Engineer: The target is an acetyltransferase (GNAT) domain-containing protein from Actinomycetes, possibly just one domain of it: MLRSRATGEFVGDCGLTPQPVDGVMEVEVGYHLRTATQGHGYATEAAAACRDHARYRLGVDRLVAIIHPDNTPSQRVAERIGLSFERATTSGSGDPVHVYAARLA

The starting binder is a nanobody: EVQLVESGGGLVKPGGSLRLSCAASGFTFSDYNMAWFRQAPGKEREFVSAIIGRRGTFYVDSVKGRFTISRDNAKNSLYLQMNSLRAEDTAVYYCAAQRRGYRQGEPFQYWGQGTLVTVSS

Backbone model:
Amino acid sequence: MLRSRATGEFVGDCGLTPQPVDGVMEVEVGYHLRTATQGHGYATEAAAACRDHARYRLGVDRLVAIIHPDNTPSQRVAERIGLSFERATTSGSGDPVHVYAARLA
Amino acid sequence: EVQLVESGGGLVKPGGSLRLSCAASGFTFSDYNMAWFRQAPGKEREFVSAIIGRRGTFYVDSVKGRFTISRDNAKNSLYLQMNSLRAEDTAVYYCAAQRRGYRQGEPFQYWGQGTLVTVSS
């Protein structure tokens, strides 16, 4: 039971969260960037572990990252783990966001 | 005709348990992500729990550790086991279905009529 919950399975600040996007429930990978000493590699490794968990353990078909257009570091992490820019939209709060997505199945 | 029919709601005291069921027909059940939503009086409908993909289970924070979602594809049924119920869980609970896919997702296309859960002293 608990091991199947997305929000209880973090590596550092990475997790899987159900998120409505344009009225559609998506599985979002979320990660926090760290400054400097481990650079972008730590966030990329954590995000990749969450992607692999979603794919192999949960059998999720599709994974998204929802990223502000100006957040280039987060966009690069998404790209490094195989997500591609899919579309621009607005968040529930009205902020501009980009949706990065990948097929997992 | 597509149908989602919820059952198992009722009146329960705080700390009690209920098990909700949703019987599905009219579509290939295993091709759909399934979810529970709820709507309390005067509030917007909110997400409770979902099974996405083969077995990815997700919960809103307020129900984690208390609610368990499951599905039985052979019986075309979705379940929500609700334990340690609280007054704030009082709501009409809805079953919903969203087609699985790897492309831009579809909205929840099918909805049940709901089953009332009342948690009261």

How does it sit on the target?

Analyst: The structures and every change in binding come from computation, not measurement. Numbering is sequential along each chain, with no antibody scheme.

In CDR2, the backbone of R54, R55 and G56 hydrogen-bonds to the target's backbone at L58 and G59. Binder I52, F58, framework F47 and CDR3 F108 cover a hydrophobic patch formed by target L16, P18, M25 and V27. Also in CDR3, Q98 bonds to the backbone of target M25, R100 forms a salt bridge with target D61, and residues 102 to 104 meet target R103, R62 and R87.

Engineer: What does Q98N do in CDR3?

Analyst: Predicted binding is far weaker. Q98 hydrogen-bonds to the backbone of target M25, whereas the mutant cannot be placed reliably. Asparagine keeps the amide but is one carbon shorter, so it probably cannot reach.

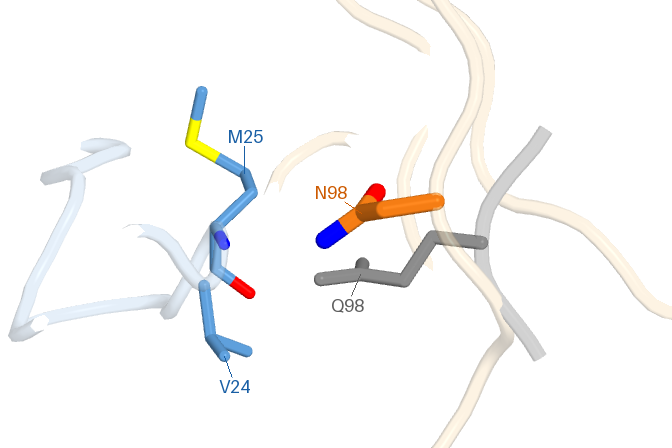
Q98N beside target V24 and M25, with the old side chain gray, the new one orange and target residues blue. The close-ups each come from a single predicted structure, whose polar contacts are dashed; some don't hold up in repeat predictions, and the text doesn't count them.

Engineer: And F58H in CDR2 with Y102F in CDR3?

Analyst: The pair ranks far lower, and its placement is uncertain. Binder F58 normally rests against target L16, P18 and V27, and Y102 against target R103. A polar histidine may suit that greasy patch poorly, but either replacement could be responsible.

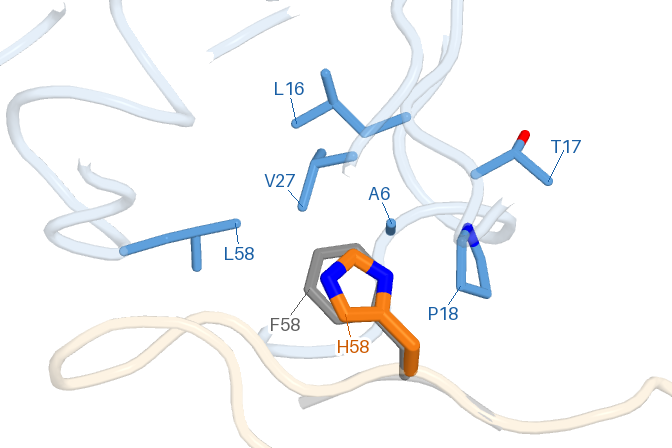
F58H, overlaid on the earlier design's pose, near target L16, P18 and V27.

Engineer: How does T57W fare in CDR2?

Analyst: It is a predicted loss. T57 has no consistent target contact, while tryptophan lies against target A6. That added contact does not explain the loss, but it shows that touching more surface need not help.

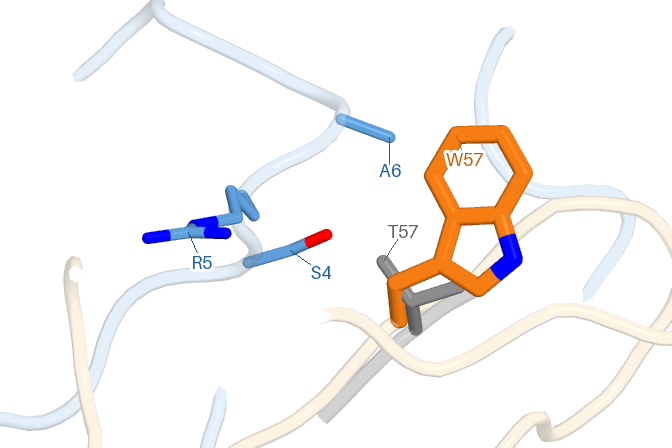
T57W near target S4, R5 and A6.

Engineer: What about G53A and F58W, both in CDR2?

Analyst: This mutant is predicted to bind far more weakly, with no dependable binding geometry. G53 skims target residues L58 through D61, where even a methyl group might crowd the backbones. Tryptophan might also be too large for the patch under binder F58. The two effects cannot be separated here.

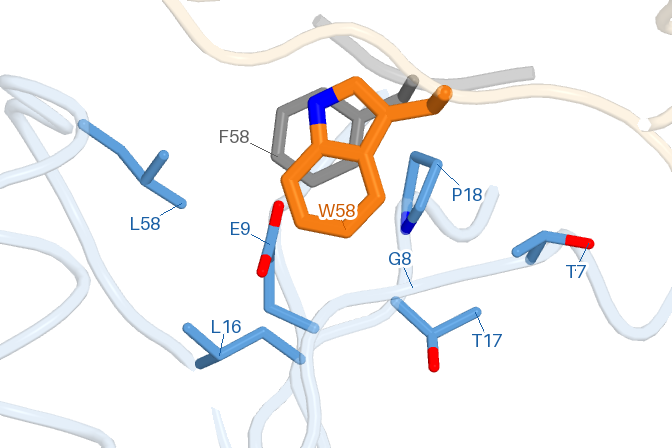
F58W with target L16, T17, P18 and L58 among its neighbors.

Engineer: Suppose CDR3 takes Y102E.

Analyst: Predicted binding is about the same, so the starting design remains the running best. The tyrosine's packing against target R103 gives way to glancing contact with target D61, R62 and R103, while binder K64 gains a hydrogen bond to the backbone of target G8. The ring appears dispensable.

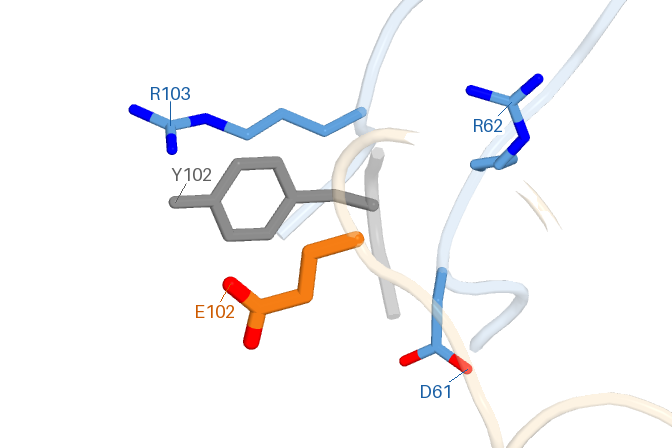
Y102E beside target D61, R62 and R103.

Engineer: What happens with G56F in CDR2?

Analyst: That is computed to be strongly unfavorable. G56 shares a backbone hydrogen bond with target L58, and the mutant finds no convincing fit. Such a close approach may need glycine's small size or the backbone angles it allows.

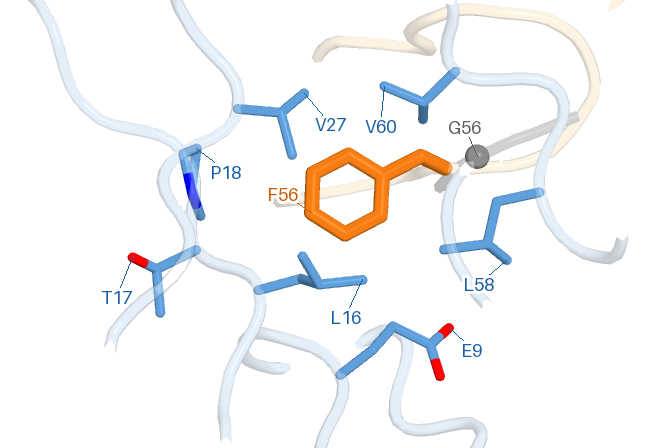
G56F near target L16, P18, V27 and L58.

Engineer: And Y59D in CDR2 together with Q98W?

Analyst: A large predicted loss follows, and the pose becomes unreliable. Binder Y59 has no regular target partner, whereas Q98W removes the amide that bonds to target M25. That fits the Q98N result, though the new charge at 59 could contribute.

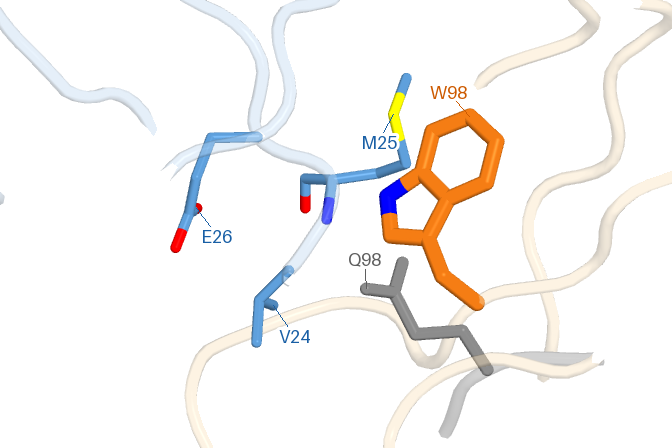
Q98W beside target V24, M25 and E26.

Engineer: Where does G105R in CDR3 rank?

Analyst: About level with the running best, and it is not kept. Glycine lightly brushes target V24, E26 and R62, while arginine puts its positive charge near target R87. There seems to be room for a side chain, but this one finds no complementary partner.

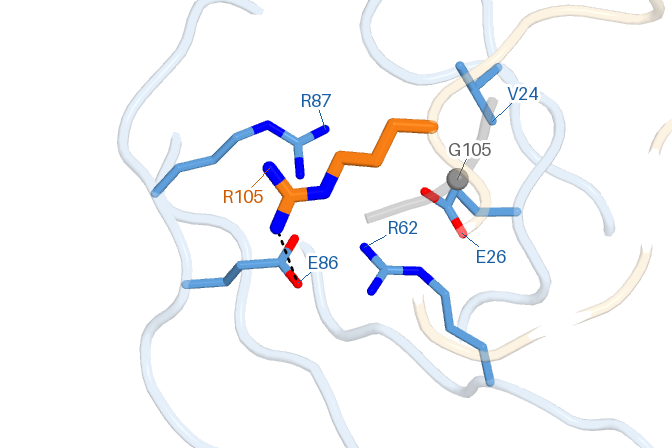
G105R among target V24, E26, R62, E86 and R87.

Engineer: What about E106S next door?

Analyst: The prediction hardly moves, so E106 stays. Glutamate and serine both only graze target V24, suggesting that the negative charge contributes little here.

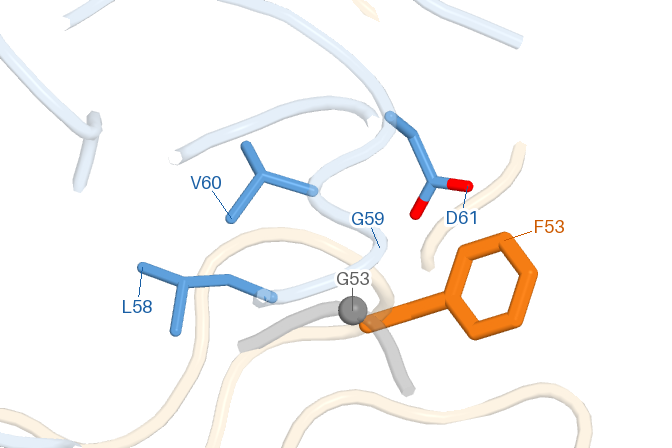
G53F, overlaid on the earlier design's pose, near target L58, G59, V60 and D61.

Engineer: Before we leave E106S, the mutant that precedes it is G53F in CDR2. How do the two compare with the running best?

Analyst: G53F ranks far lower, while E106S is level. G53 lies just beside target L58 through D61, and with phenylalanine no trustworthy complex emerges. A ring probably cannot fit there, consistent with the loss in the mutant containing G53A. Serine at 106 merely shortens a side chain at the edge of the interface. Neither is kept.

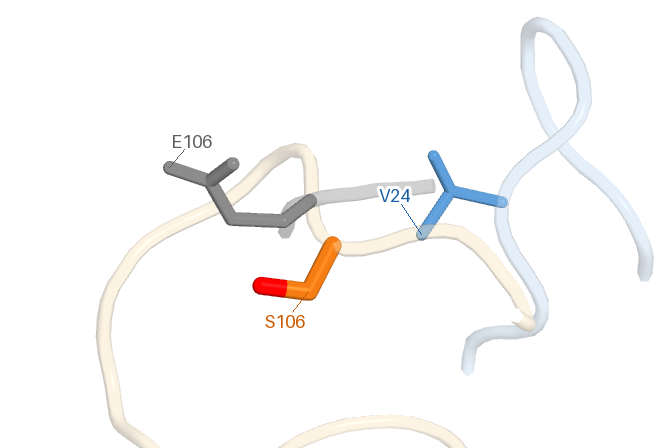
E106S beside target V24.

Engineer: What does Q104R do in CDR3?

Analyst: Predicted binding is stronger, and this becomes the running best. Like glutamine, arginine lies against target R87, but it also forms a salt bridge with target D22. That attraction plausibly outweighs the repulsion from R87.

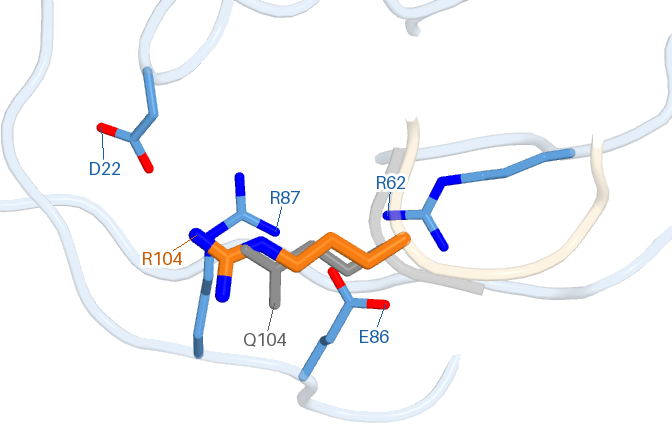
Q104R among target D22, R62, E86 and R87.

Engineer: From there, how about G56L with R104G?

Analyst: Together they are computed to be highly unfavorable, leaving no credible pose. R104G removes the side chain that reaches target D22 and R87. G56L adds bulk where glycine, in this design, just brushes target L58. Crowding would agree with G56F, but this mutant isolates neither replacement.

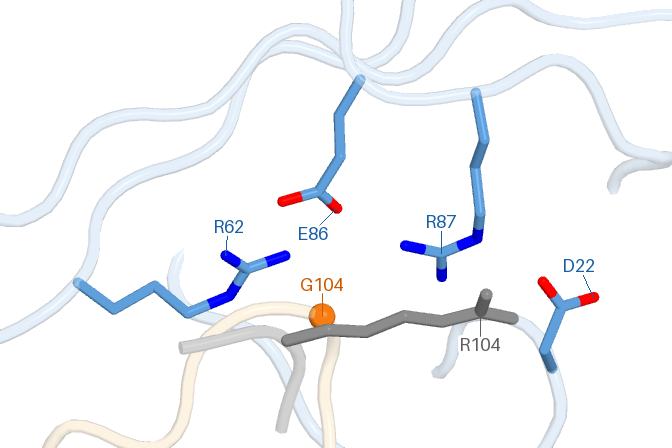
R104G among target D22, R62, E86 and R87.

Engineer: And I52M in CDR2 with E106F in CDR3?

Analyst: The mutant ranks higher, and both replacements carry forward. I52 contacts only target V27, whereas the longer, flexible methionine extends across M25, E26 and V27. Position 106 still only grazes target V24. Binder R55 gains a hydrogen bond to the backbone of target Y56, as R54 loses its backbone bond to target L58. Broader packing is a plausible cause, though neither replacement can take sole credit.

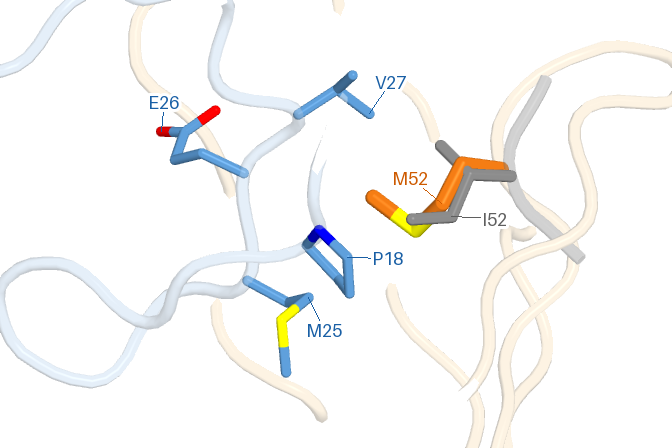
I52M beside target P18, M25, E26 and V27.

Engineer: What comes of R103D in the binder's CDR3?

Analyst: It is predicted to bind more tightly and becomes the running best. The binder's arginine by now makes only slight contact with target R62. Aspartate forms a backbone hydrogen bond to R62 and a salt bridge with the target's own R103. A negative charge appears to suit this arginine-rich surface.

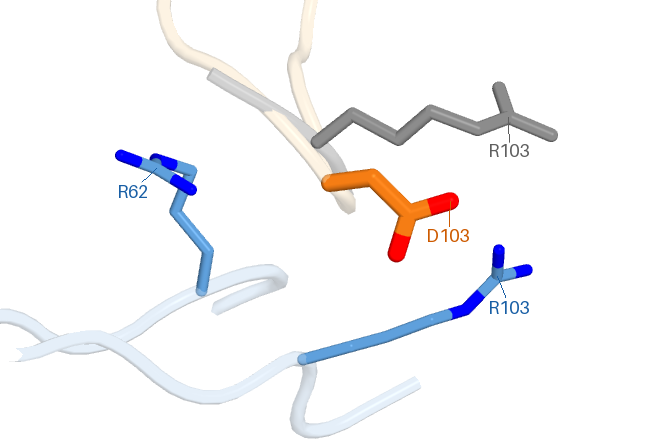
Binder R103D beside target R62 and R103.

Engineer: How does R54K fare in CDR2?

Analyst: It brings a large predicted loss. R54 rests against target G59 and bonds to it backbone to backbone, while the lysine mutant cannot be positioned with confidence. Lysine keeps both the backbone and the charge, so these contacts do not explain the result.

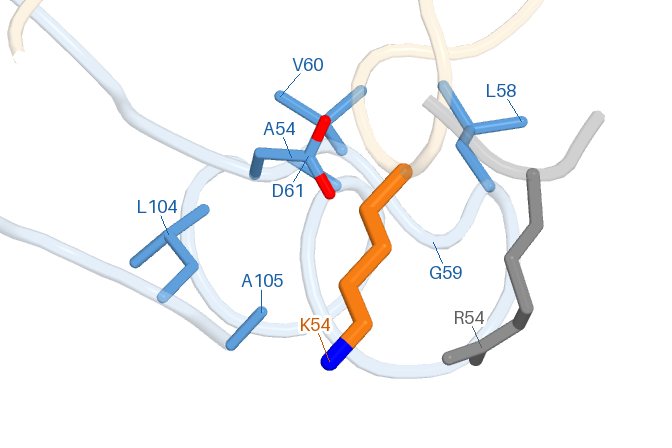
R54K, overlaid on the earlier design's pose, near target L58, G59, V60 and D61.

Engineer: What about M52I combined with R104G?

Analyst: Predicted binding is essentially unchanged, so M52 and R104 stay. Isoleucine retreats to target V27 alone, while binder Y59 and D61 gain hydrogen bonds to target T7, perhaps compensating. In the running best, R104 no longer bridges to target D22 and only skims target R62, as glycine does. This tolerance points toward G56L as the cause of the earlier paired loss, although the background differs.

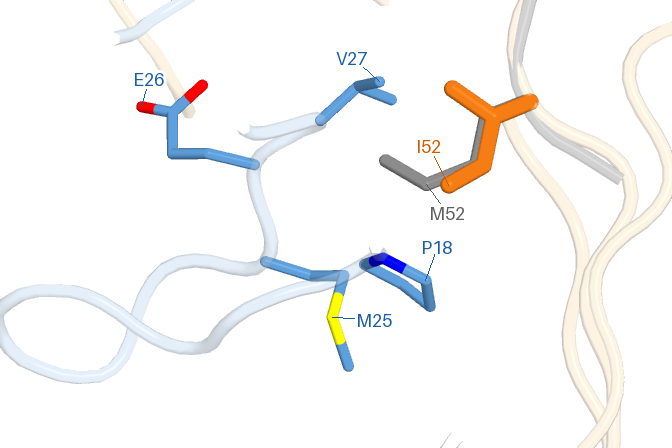
M52I beside target P18, M25, E26 and V27.

Engineer: And R55G in CDR2?

Analyst: That mutant is predicted to bind more weakly. R55 hydrogen-bonds to the backbones of target Y56, R57 and L58 and nestles against L58, which glycine scarcely reaches. Binder F47 and M52 also lose packing against target M25, and M52 against E26. R54 gains bonds to target G59, V60 and D61, apparently too little to compensate.

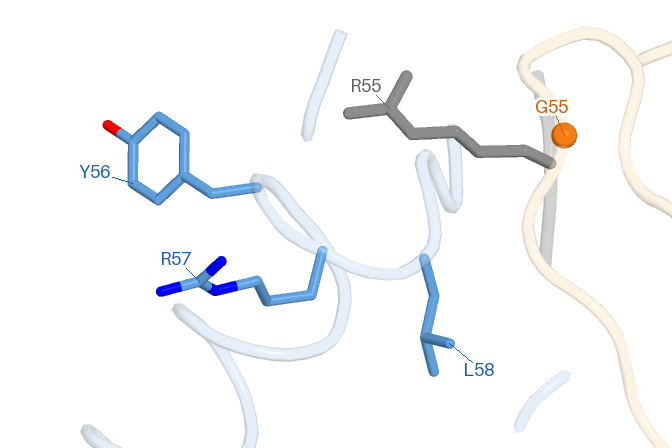
R55G beside target Y56, R57 and L58.

Engineer: How do Y59M and F106Y do together?

Analyst: They rank about the same and are not kept. Methionine brushes target A6 and T7, where Y59 has no lasting contact, and tyrosine at 106 grazes target V24, where phenylalanine grazes V24 and M25. Both positions look peripheral.

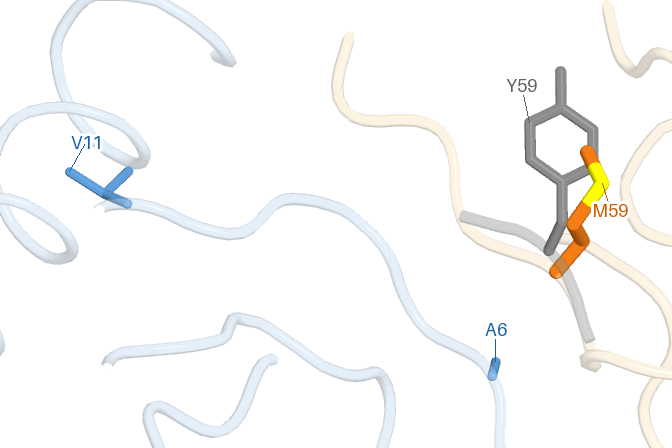
Y59M near target A6 and V11.

Engineer: Which design is best overall?

Analyst: The one carrying I52M, R103D, Q104R and E106F: EVQLVESGGGLVKPGGSLRLSCAASGFTFSDYNMAWFRQAPGKEREFVSAIMGRRGTFYVDSVKGRFTISRDNAKNSLYLQMNSLRAEDTAVYYCAAQRRGYDRGFPFQYWGQGTLVTVSS

Its predicted binding is far stronger than the starting design's, and its interface is modelled with confidence.

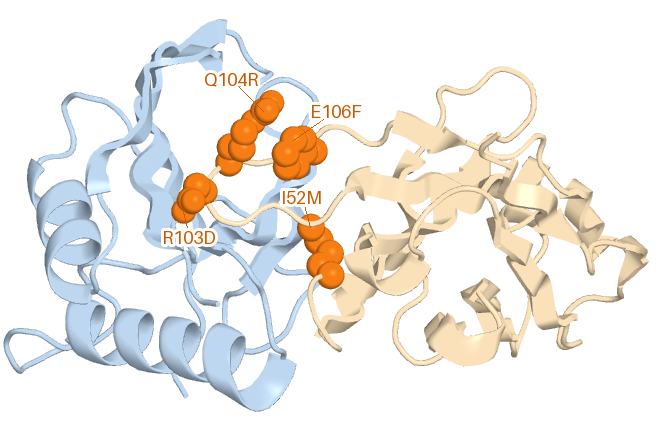
The final complex, with the target pale blue, the binder pale orange and side chains that differ from the start as orange spheres.

Engineer: So what does this target want from a binder?

Analyst: The predictions favor a CDR2 that lies close along the target's backbone from Y56 to G59, with arginines at binder 54 and 55 and glycines at 53 and 56. They favor hydrophobic cover over target L16, P18, M25 and V27, supplied by binder F47, F58, F108 and M52, though isoleucine can serve at 52.

In CDR3, they favor glutamine at 98 to reach the backbone of target M25, along with matched charges: binder R100 against target D61, and binder D103 against target R103. Arginine at 104 gives a predicted gain in one background but looks dispensable in another, and binder positions 102, 105 and 106 tolerate the replacements tried.

The predictions argue against adding bulk at binder 53 or 56, removing the side chain at 55, and treating Q98N or R54K as harmless swaps. Replacing F58 also looks risky, though that evidence comes only from paired replacements, and tryptophan at 57 is computed to be unfavorable despite its extra contact.